# Reading mutations in a minibinder against a cupin protein

The target is a cupin domain-containing protein from Actinomycetes, and the sequence used here may be one domain of it.

Target sequence: MTTTAHYSGPGEGARLPMIDGVHIVKVSAEDTGGVYEVFEVQALRGPAAPPHRSPWAATLYLLEGAVTVQVEGRAFELAAGATISIPAGTANTFEVTSESARFLAFTTGDGAGAFFADFARTVPIDRPFEEIMPLVLAVTERNAVTFAEPAGR

The binder is a minibinder of 88 residues with this starting sequence: MYTFKETFERVLKKIEEAEKVKDNPEELDKVMEEIVEELEEFAKDNPEQLFELAQAIYDSAEVGKFVKNALRKTLFYFFLAFALKERQ

The two are predicted to dock like this:
Amino acid sequence: MTTTAHYSGPGEGARLPMIDGVHIVKVSAEDTGGVYEVFEVQALRGPAAPPHRSPWAATLYLLEGAVTVQVEGRAFELAAGATISIPAGTANTFEVTSESARFLAFTTGDGAGAFFADFARTVPIDRPFEEIMPLVLAVTERNAVTFAEPAGR
Amino acid sequence: MYTFKETFERVLKKIEEAEKVKDNPEELDKVMEEIVEELEEFAKDNPEQLFELAQAIYDSAEVGKFVKNALRKTLFYFFLAFALKERQ
Repeated sequence: MTTTAHYSGPGEGARLPMIDGVHIVKVSAEDTGGVYEVFEVQALRGPAAPPHRSPWAATLYLLEGAVTVQVEGRAFELAAGATISIPAGTANTFEVTSESARFLAFTTGDGAGAFFADFARTVPIDRPFEEIMPLVLAVTERNAVTFAEPAGR
Repeated sequence: MYTFKETFERVLKKIEEAEKVKDNPEELDKVMEEIVEELEEFAKDNPEQLFELAQAIYDSAEVGKFVKNALRKTLFYFFLAFALKERQ
């Protein structure tokens, strides 16, 4: 249990590069006694990842840009100020449709931060595709992140 | 024909087209889908060269950072889907 407030200024926090965007740790599980985490995601326009399921629940809050989020195949177009809750274990993905987007992700427990840190440590995302793909699969598997088939297939 | 050289050249041309439409998300997505289709067709007869082709395409693309990032995500997610199918 923590008894100390945690402050993170604009842009501050550990930066964890992921394929879908940089994840900045604003509030870690350590800061909240394992109850939740908060990330700021900064991403450029680009396609969504294959839908995936995580053992944690998440809520996204869009700060800037436009993002389409799919949850169990249903699409939600977010504008700045919009939120969407994603229950644990549901298939989800996002696509940035503006030039760039910035959003908060609030996640339950300590699993999301552990996953992002494991990914950043394990996967040198700027290396050749053939080299990194087995690493990506290993990291997702050991963190219980699973891929779902796209809706309508 | 879906030889390495022909596919490489066609995809690079499509990437140049992507730069022209980068401000239209629907058109950019359409071009990226066409690139994936080229790779899927190539892979039918040339699966062993697929990583090499995709890497050569990415390394050779001379476009701005938004299209380069879209291309990287497109190729990465294509290979992720491909790898998942191989495990099934």

The target site combines a largely hydrophobic helical surface (F129, E130, I132, M133, V136, L137) with loop residues, including I19, D20, R45 to P50, E99, I125, D126, P128 and F147. Strands contribute L44 and E95.

All structures and outcomes here come from computation, and none is measured by experiment. Each trial is compared with the parent sequence, meaning the best design up to that point. Mutations always refer to the binder.

## 1. L75Y

Binder L75, in helix 4, rests against target F129. What happens when it becomes tyrosine?

Predicted binding is reduced, and leucine stays. Y75 still meets F129, but binder Y58 loses its contact with that ring. The bulkier side chain probably crowds the binder residues gathered around F129.

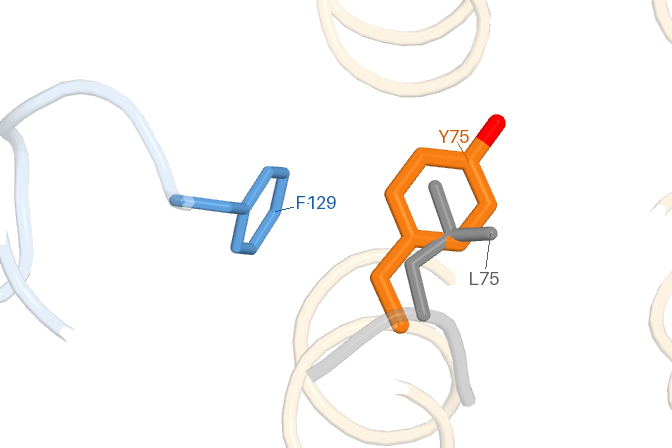
L75Y beside target F129, with the old side chain in gray, the new one in orange and the target in blue. Here and below, any dashes link polar atoms that lie close in one sampled model; the discussion ignores those that don't recur across predictions.

## 2. A83V

Binder A83, in helix 4, only grazes target M133 and L137. How does valine compare?

The variant is a better predicted binder and becomes the parent sequence. V83 settles against both residues, suggesting that its extra methyl groups fill hydrophobic space that alanine leaves open. Binder F51 also gains contact with M133, while binder L80 loses it and binder K73 parts from target D20.

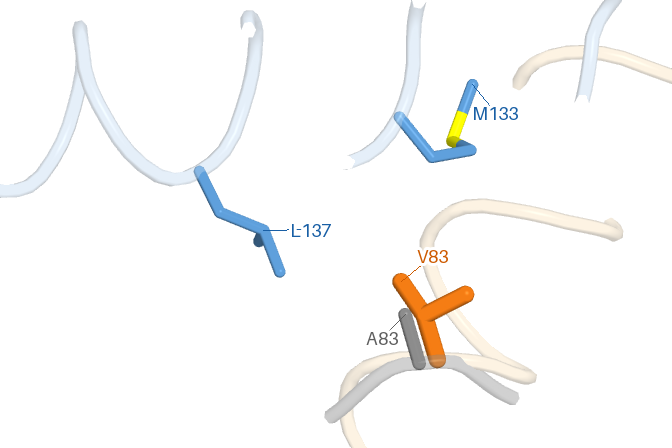
A83V with target M133 and L137.

## 3. Q55L

In helix 3, binder Q55 lies against target P128 and F129 and forms a hydrogen bond to the F129 backbone. What does leucine do here?

Predicted binding is greatly reduced, so glutamine is kept. L55 cannot form the hydrogen bond and only brushes P128. Binder R72 and F76 gain contact with F129, but binder Y58 loses it, and binder V83 leaves target M133 and L137. The glutamine amide likely holds the target helix in position against the binder.

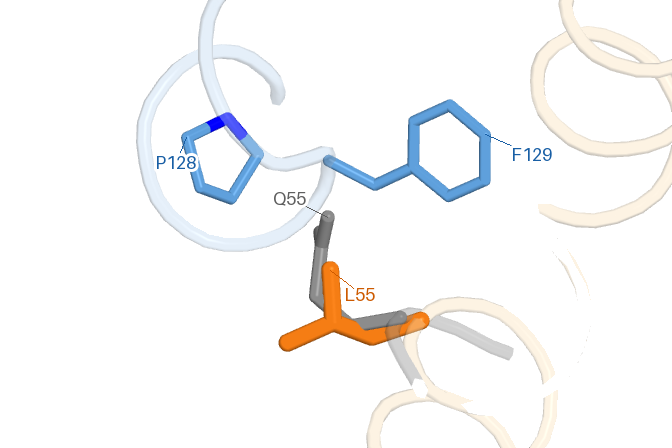
Q55L with target P128 and F129.

## 4. E26K

Binder E26, in helix 2, makes no lasting contact with the target. Does reversing its charge matter?

Predicted binding is essentially unchanged, and the mutation is not carried forward. K26 finds no stable partner either, which probably explains why either charge is tolerated.

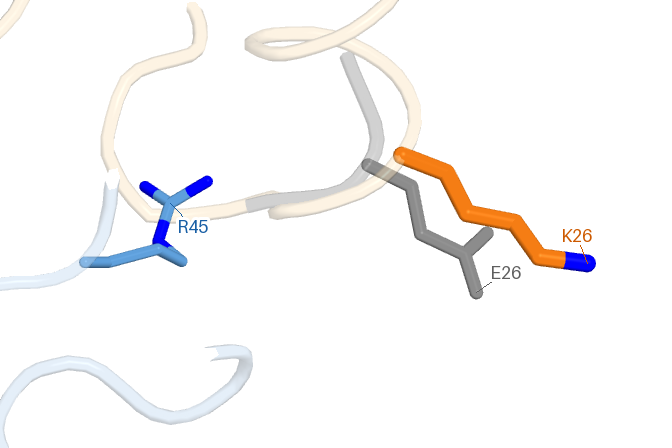
E26K shown with target R45.

## 5. F51W/Q55Y

In helix 3, binder F51 touches target F129, E130 and M133, while binder Q55 meets target P128 and F129 and bonds to the latter's backbone. How do larger, aromatic residues fare at both positions?

The pair is computed to be strongly unfavorable and is dropped. W51 keeps the same partners, but Y55 retains only P128. Binder Y58 loses F129, and binder F79 and V83 lose M133, despite some gains elsewhere. As with Q55L, the missing hydrogen bond is a plausible cause, although tryptophan may contribute.

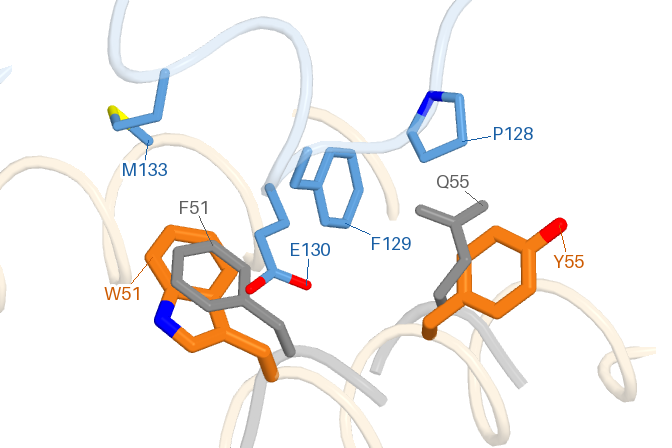
F51W/Q55Y with target P128, F129, E130 and M133.

## 6. L80T

Binder L80, in helix 4, sits against target P50 and F147. What follows from a change to threonine?

The result is a poorer predicted binder, so leucine remains. T80 reaches the same residues, but binder V83 loses target M133. A shorter, more polar side chain probably covers this hydrophobic patch less well.

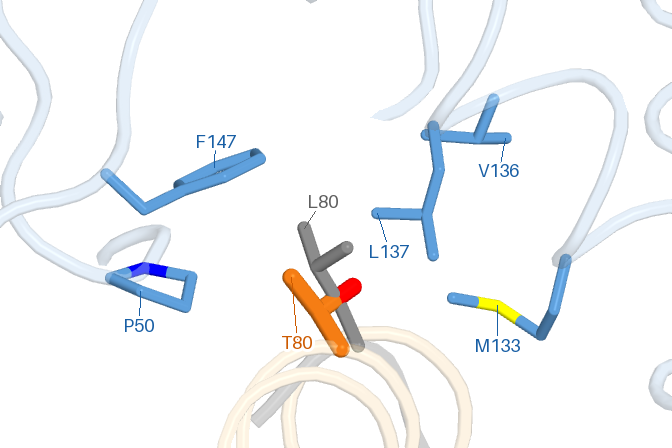
L80T with target P50, M133, V136, L137 and F147.

## 7. K73L/V83T

In helix 4, binder K73 touches target I19 and P47 and forms a hydrogen bond to the target L44 backbone, while binder V83 meets target M133 and L137. What is the effect of making the first nonpolar and the second polar?

Predicted binding stays about level, and the parent sequence is retained. L73 loses the hydrogen bond but lies along target I19, G46 and P47, and T83 keeps the partners of the similarly shaped valine. Binder R72 gains a hydrogen bond to the I19 backbone. Both mutations may be tolerated, or their effects may cancel.

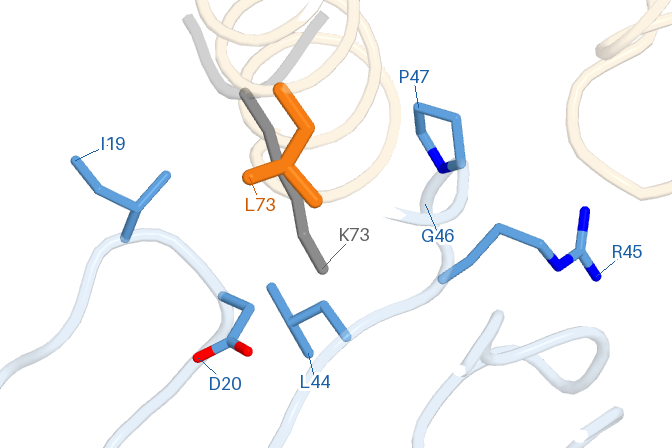
K73L with target I19, D20 and L44 to P47.

## 8. P25E

Binder P25, in helix 2, leans on target R45. How does glutamate fare beside this arginine?

The mutation is computed to be unfavorable, and proline stays. E25 touches target R45 and T97 and makes a backbone hydrogen bond with R45, though no salt bridge appears. These added contacts do not explain the decline.

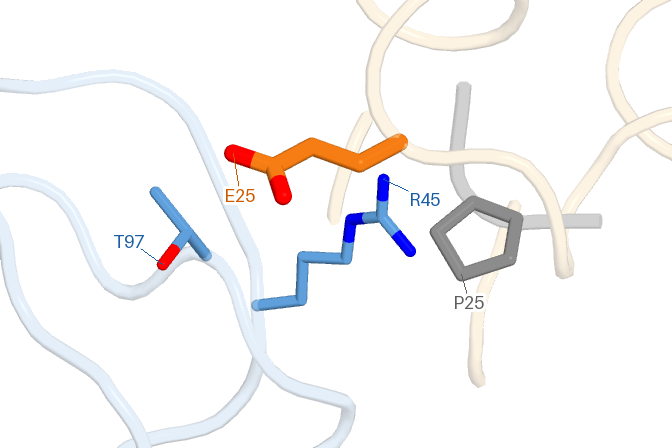
P25E with target R45 and T97.

## 9. D29E/Y77K

Binder D29, in helix 2, sits near the similarly charged target E95. Binder Y77, in helix 4, spreads across target I19 and P47 to P50. What happens when they become glutamate and lysine?

Predicted binding is reduced, and neither mutation is kept. E29 remains close to E95, while K77 trades the ring's broad contact for a hydrogen bond to the P47 backbone. Losing aromatic cover over this proline- and alanine-rich loop is the likelier cause, but the mutations are not tested separately.

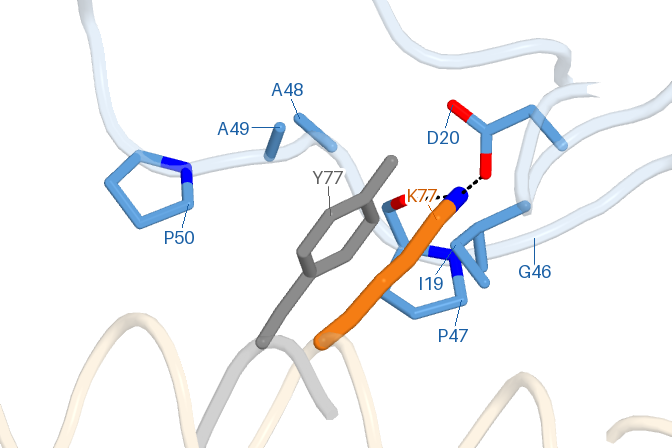
Y77K with target I19, D20 and G46 to P50.

## 10. A70Y/V83I

In helix 4, binder A70 has no persistent target contact, and binder V83 touches target M133 and L137. What comes of enlarging both?

Predicted binding is improved, and both mutations enter the parent sequence. Y70 reaches target R45, G46 and P47, whereas I83 keeps only M133. Binder L80 regains M133, and binder R72 gains contact with target F129 and a hydrogen bond to the target R127 backbone. The tyrosine ring plausibly helps by covering the loop, though neither mutation can be credited alone.

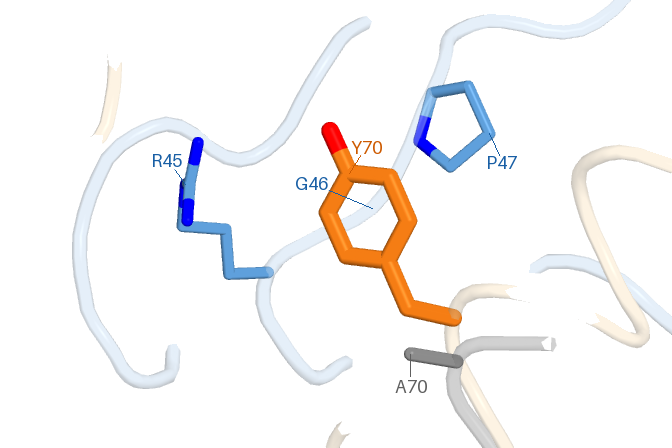
A70Y with target R45, G46 and P47.

## 11. K22R

Binder K22, in a loop, now only skims target R45. Does arginine behave differently?

The change is computed to be about neutral, so lysine stays. R22 makes a backbone hydrogen bond with R45. Lysine does the same in the starting design, so the new side chain seems to add little.

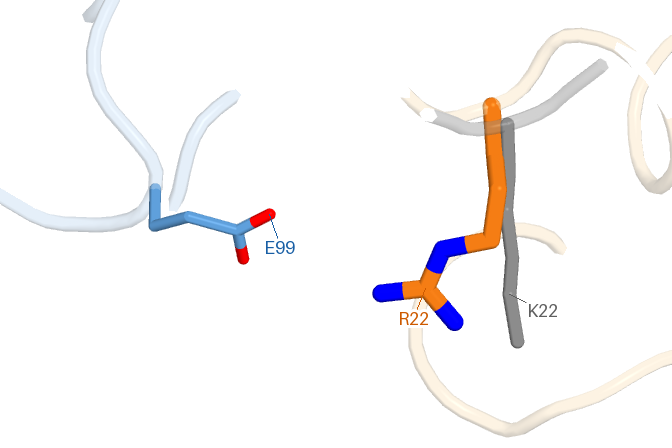
K22R shown with target E99.

## 12. P25E

In the current parent sequence, binder P25 of helix 2 has only a glancing contact with target R45. What does glutamate do in this setting?

Predicted binding is effectively unchanged, and proline is retained. E25 rests against R45. The same mutation is unfavorable in trial 8, so its effect appears to depend on the surrounding sequence, but it helps in neither case.

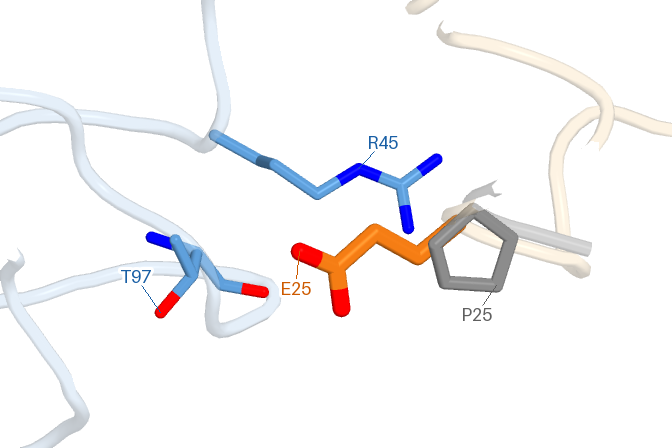
P25E shown with target R45 and T97.

## 13. F51Y/F76Y

Binder F51, in helix 3, contacts target F129, E130 and M133. Binder F76, in helix 4, nestles among target I19, I132, M133 and V136. What does adding a hydroxyl to each ring do?

The variant is a comparable predicted binder and is not adopted. Y51 keeps its partners. Y76 exchanges M133 and V136 for F129 and a hydrogen bond to the target I125 backbone, while binder R72 loses its bonds to the backbone of target I125 and R127. The gains and losses may offset each other.

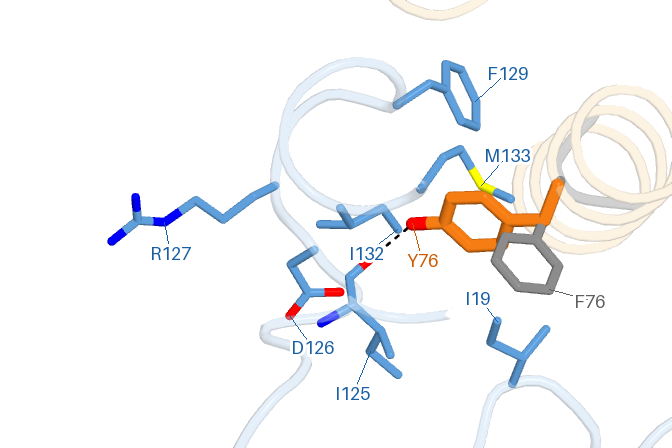
F76Y with target I19, I125 to R127, F129, I132 and M133.

## 14. F79L

Binder F79, in helix 4, presses against target F129 and M133. How does the smaller leucine compare?

The mutation is computed to be favorable and joins the parent sequence. L79 touches only F129, and binder I83 loses M133. However, binder A54 now reaches F129, and binder F66 and N69 meet target E99 and L44, respectively. Removing bulk may let the binder seat more closely across the site.

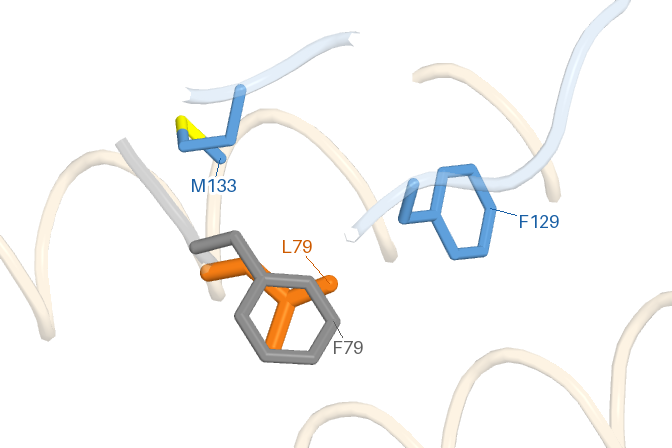
F79L with target F129 and M133.

## 15. F66E/K73R

In helix 4, binder F66 contacts target R45 and E99, while binder K73 touches target D20 and P47 and bonds to the target L44 backbone. What happens with glutamate and arginine in their places?

There is no clear change in predicted binding, and the parent sequence stands. E66 loses the ring's contacts and brings a negative charge near E99. R73 lies against target G46 and P47 and bonds to the L44 and P47 backbones. Losses elsewhere include a salt bridge between binder D29 and target R45. Arginine may compensate for glutamate, but the paired change leaves this uncertain.

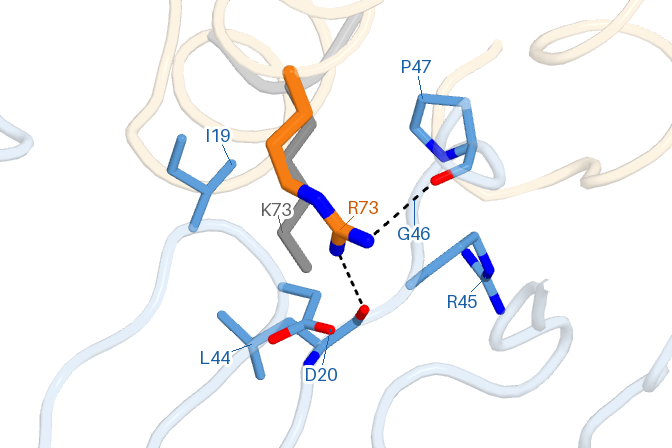
K73R with target I19, D20 and L44 to P47.

## The best design and what the target wants

The best design comes from trial 14 and differs from the start by A70Y/F79L/A83I. It is a far better predicted binder than the starting design, and its interface is modelled with confidence.

Final sequence: MYTFKETFERVLKKIEEAEKVKDNPEELDKVMEEIVEELEEFAKDNPEQLFELAQAIYDSAEVGKFVKNYLRKTLFYFLLAFILKERQ

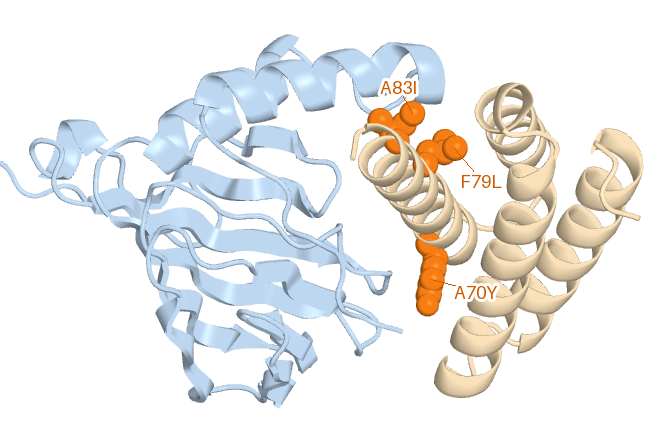
The final complex, with the target in pale blue, the binder in pale orange and the side chains of A70Y/F79L/A83I as orange spheres.

The predictions favor a binder that surrounds target F129 with helices 3 and 4. Binder F51, A54, Y58, L75, F76 and L79 supply hydrophobic surface, and Q55 supplies an amide that bonds to the target backbone. Fit appears to matter more than size, since leucine is preferred to the aromatic alternatives tried at 75 and 79. Nearby, the predictions favor leucine at binder 80, facing target P50, M133 and F147, and a branched side chain such as valine or isoleucine at 83.

Along the target loop from R45 to P50, the favored design has tyrosines at binder 70 and 77, although the evidence for each comes from paired mutations. Binder D29 and R72 add salt bridges to target R45 and D126, respectively.

Above all, the predictions argue against giving up the Q55 hydrogen bond. They also disfavor tyrosine at binder 75, threonine at 80 and probably the loss of the ring at 77. The charged replacements tried at binder 22, 25 and 26 offer no predicted benefit.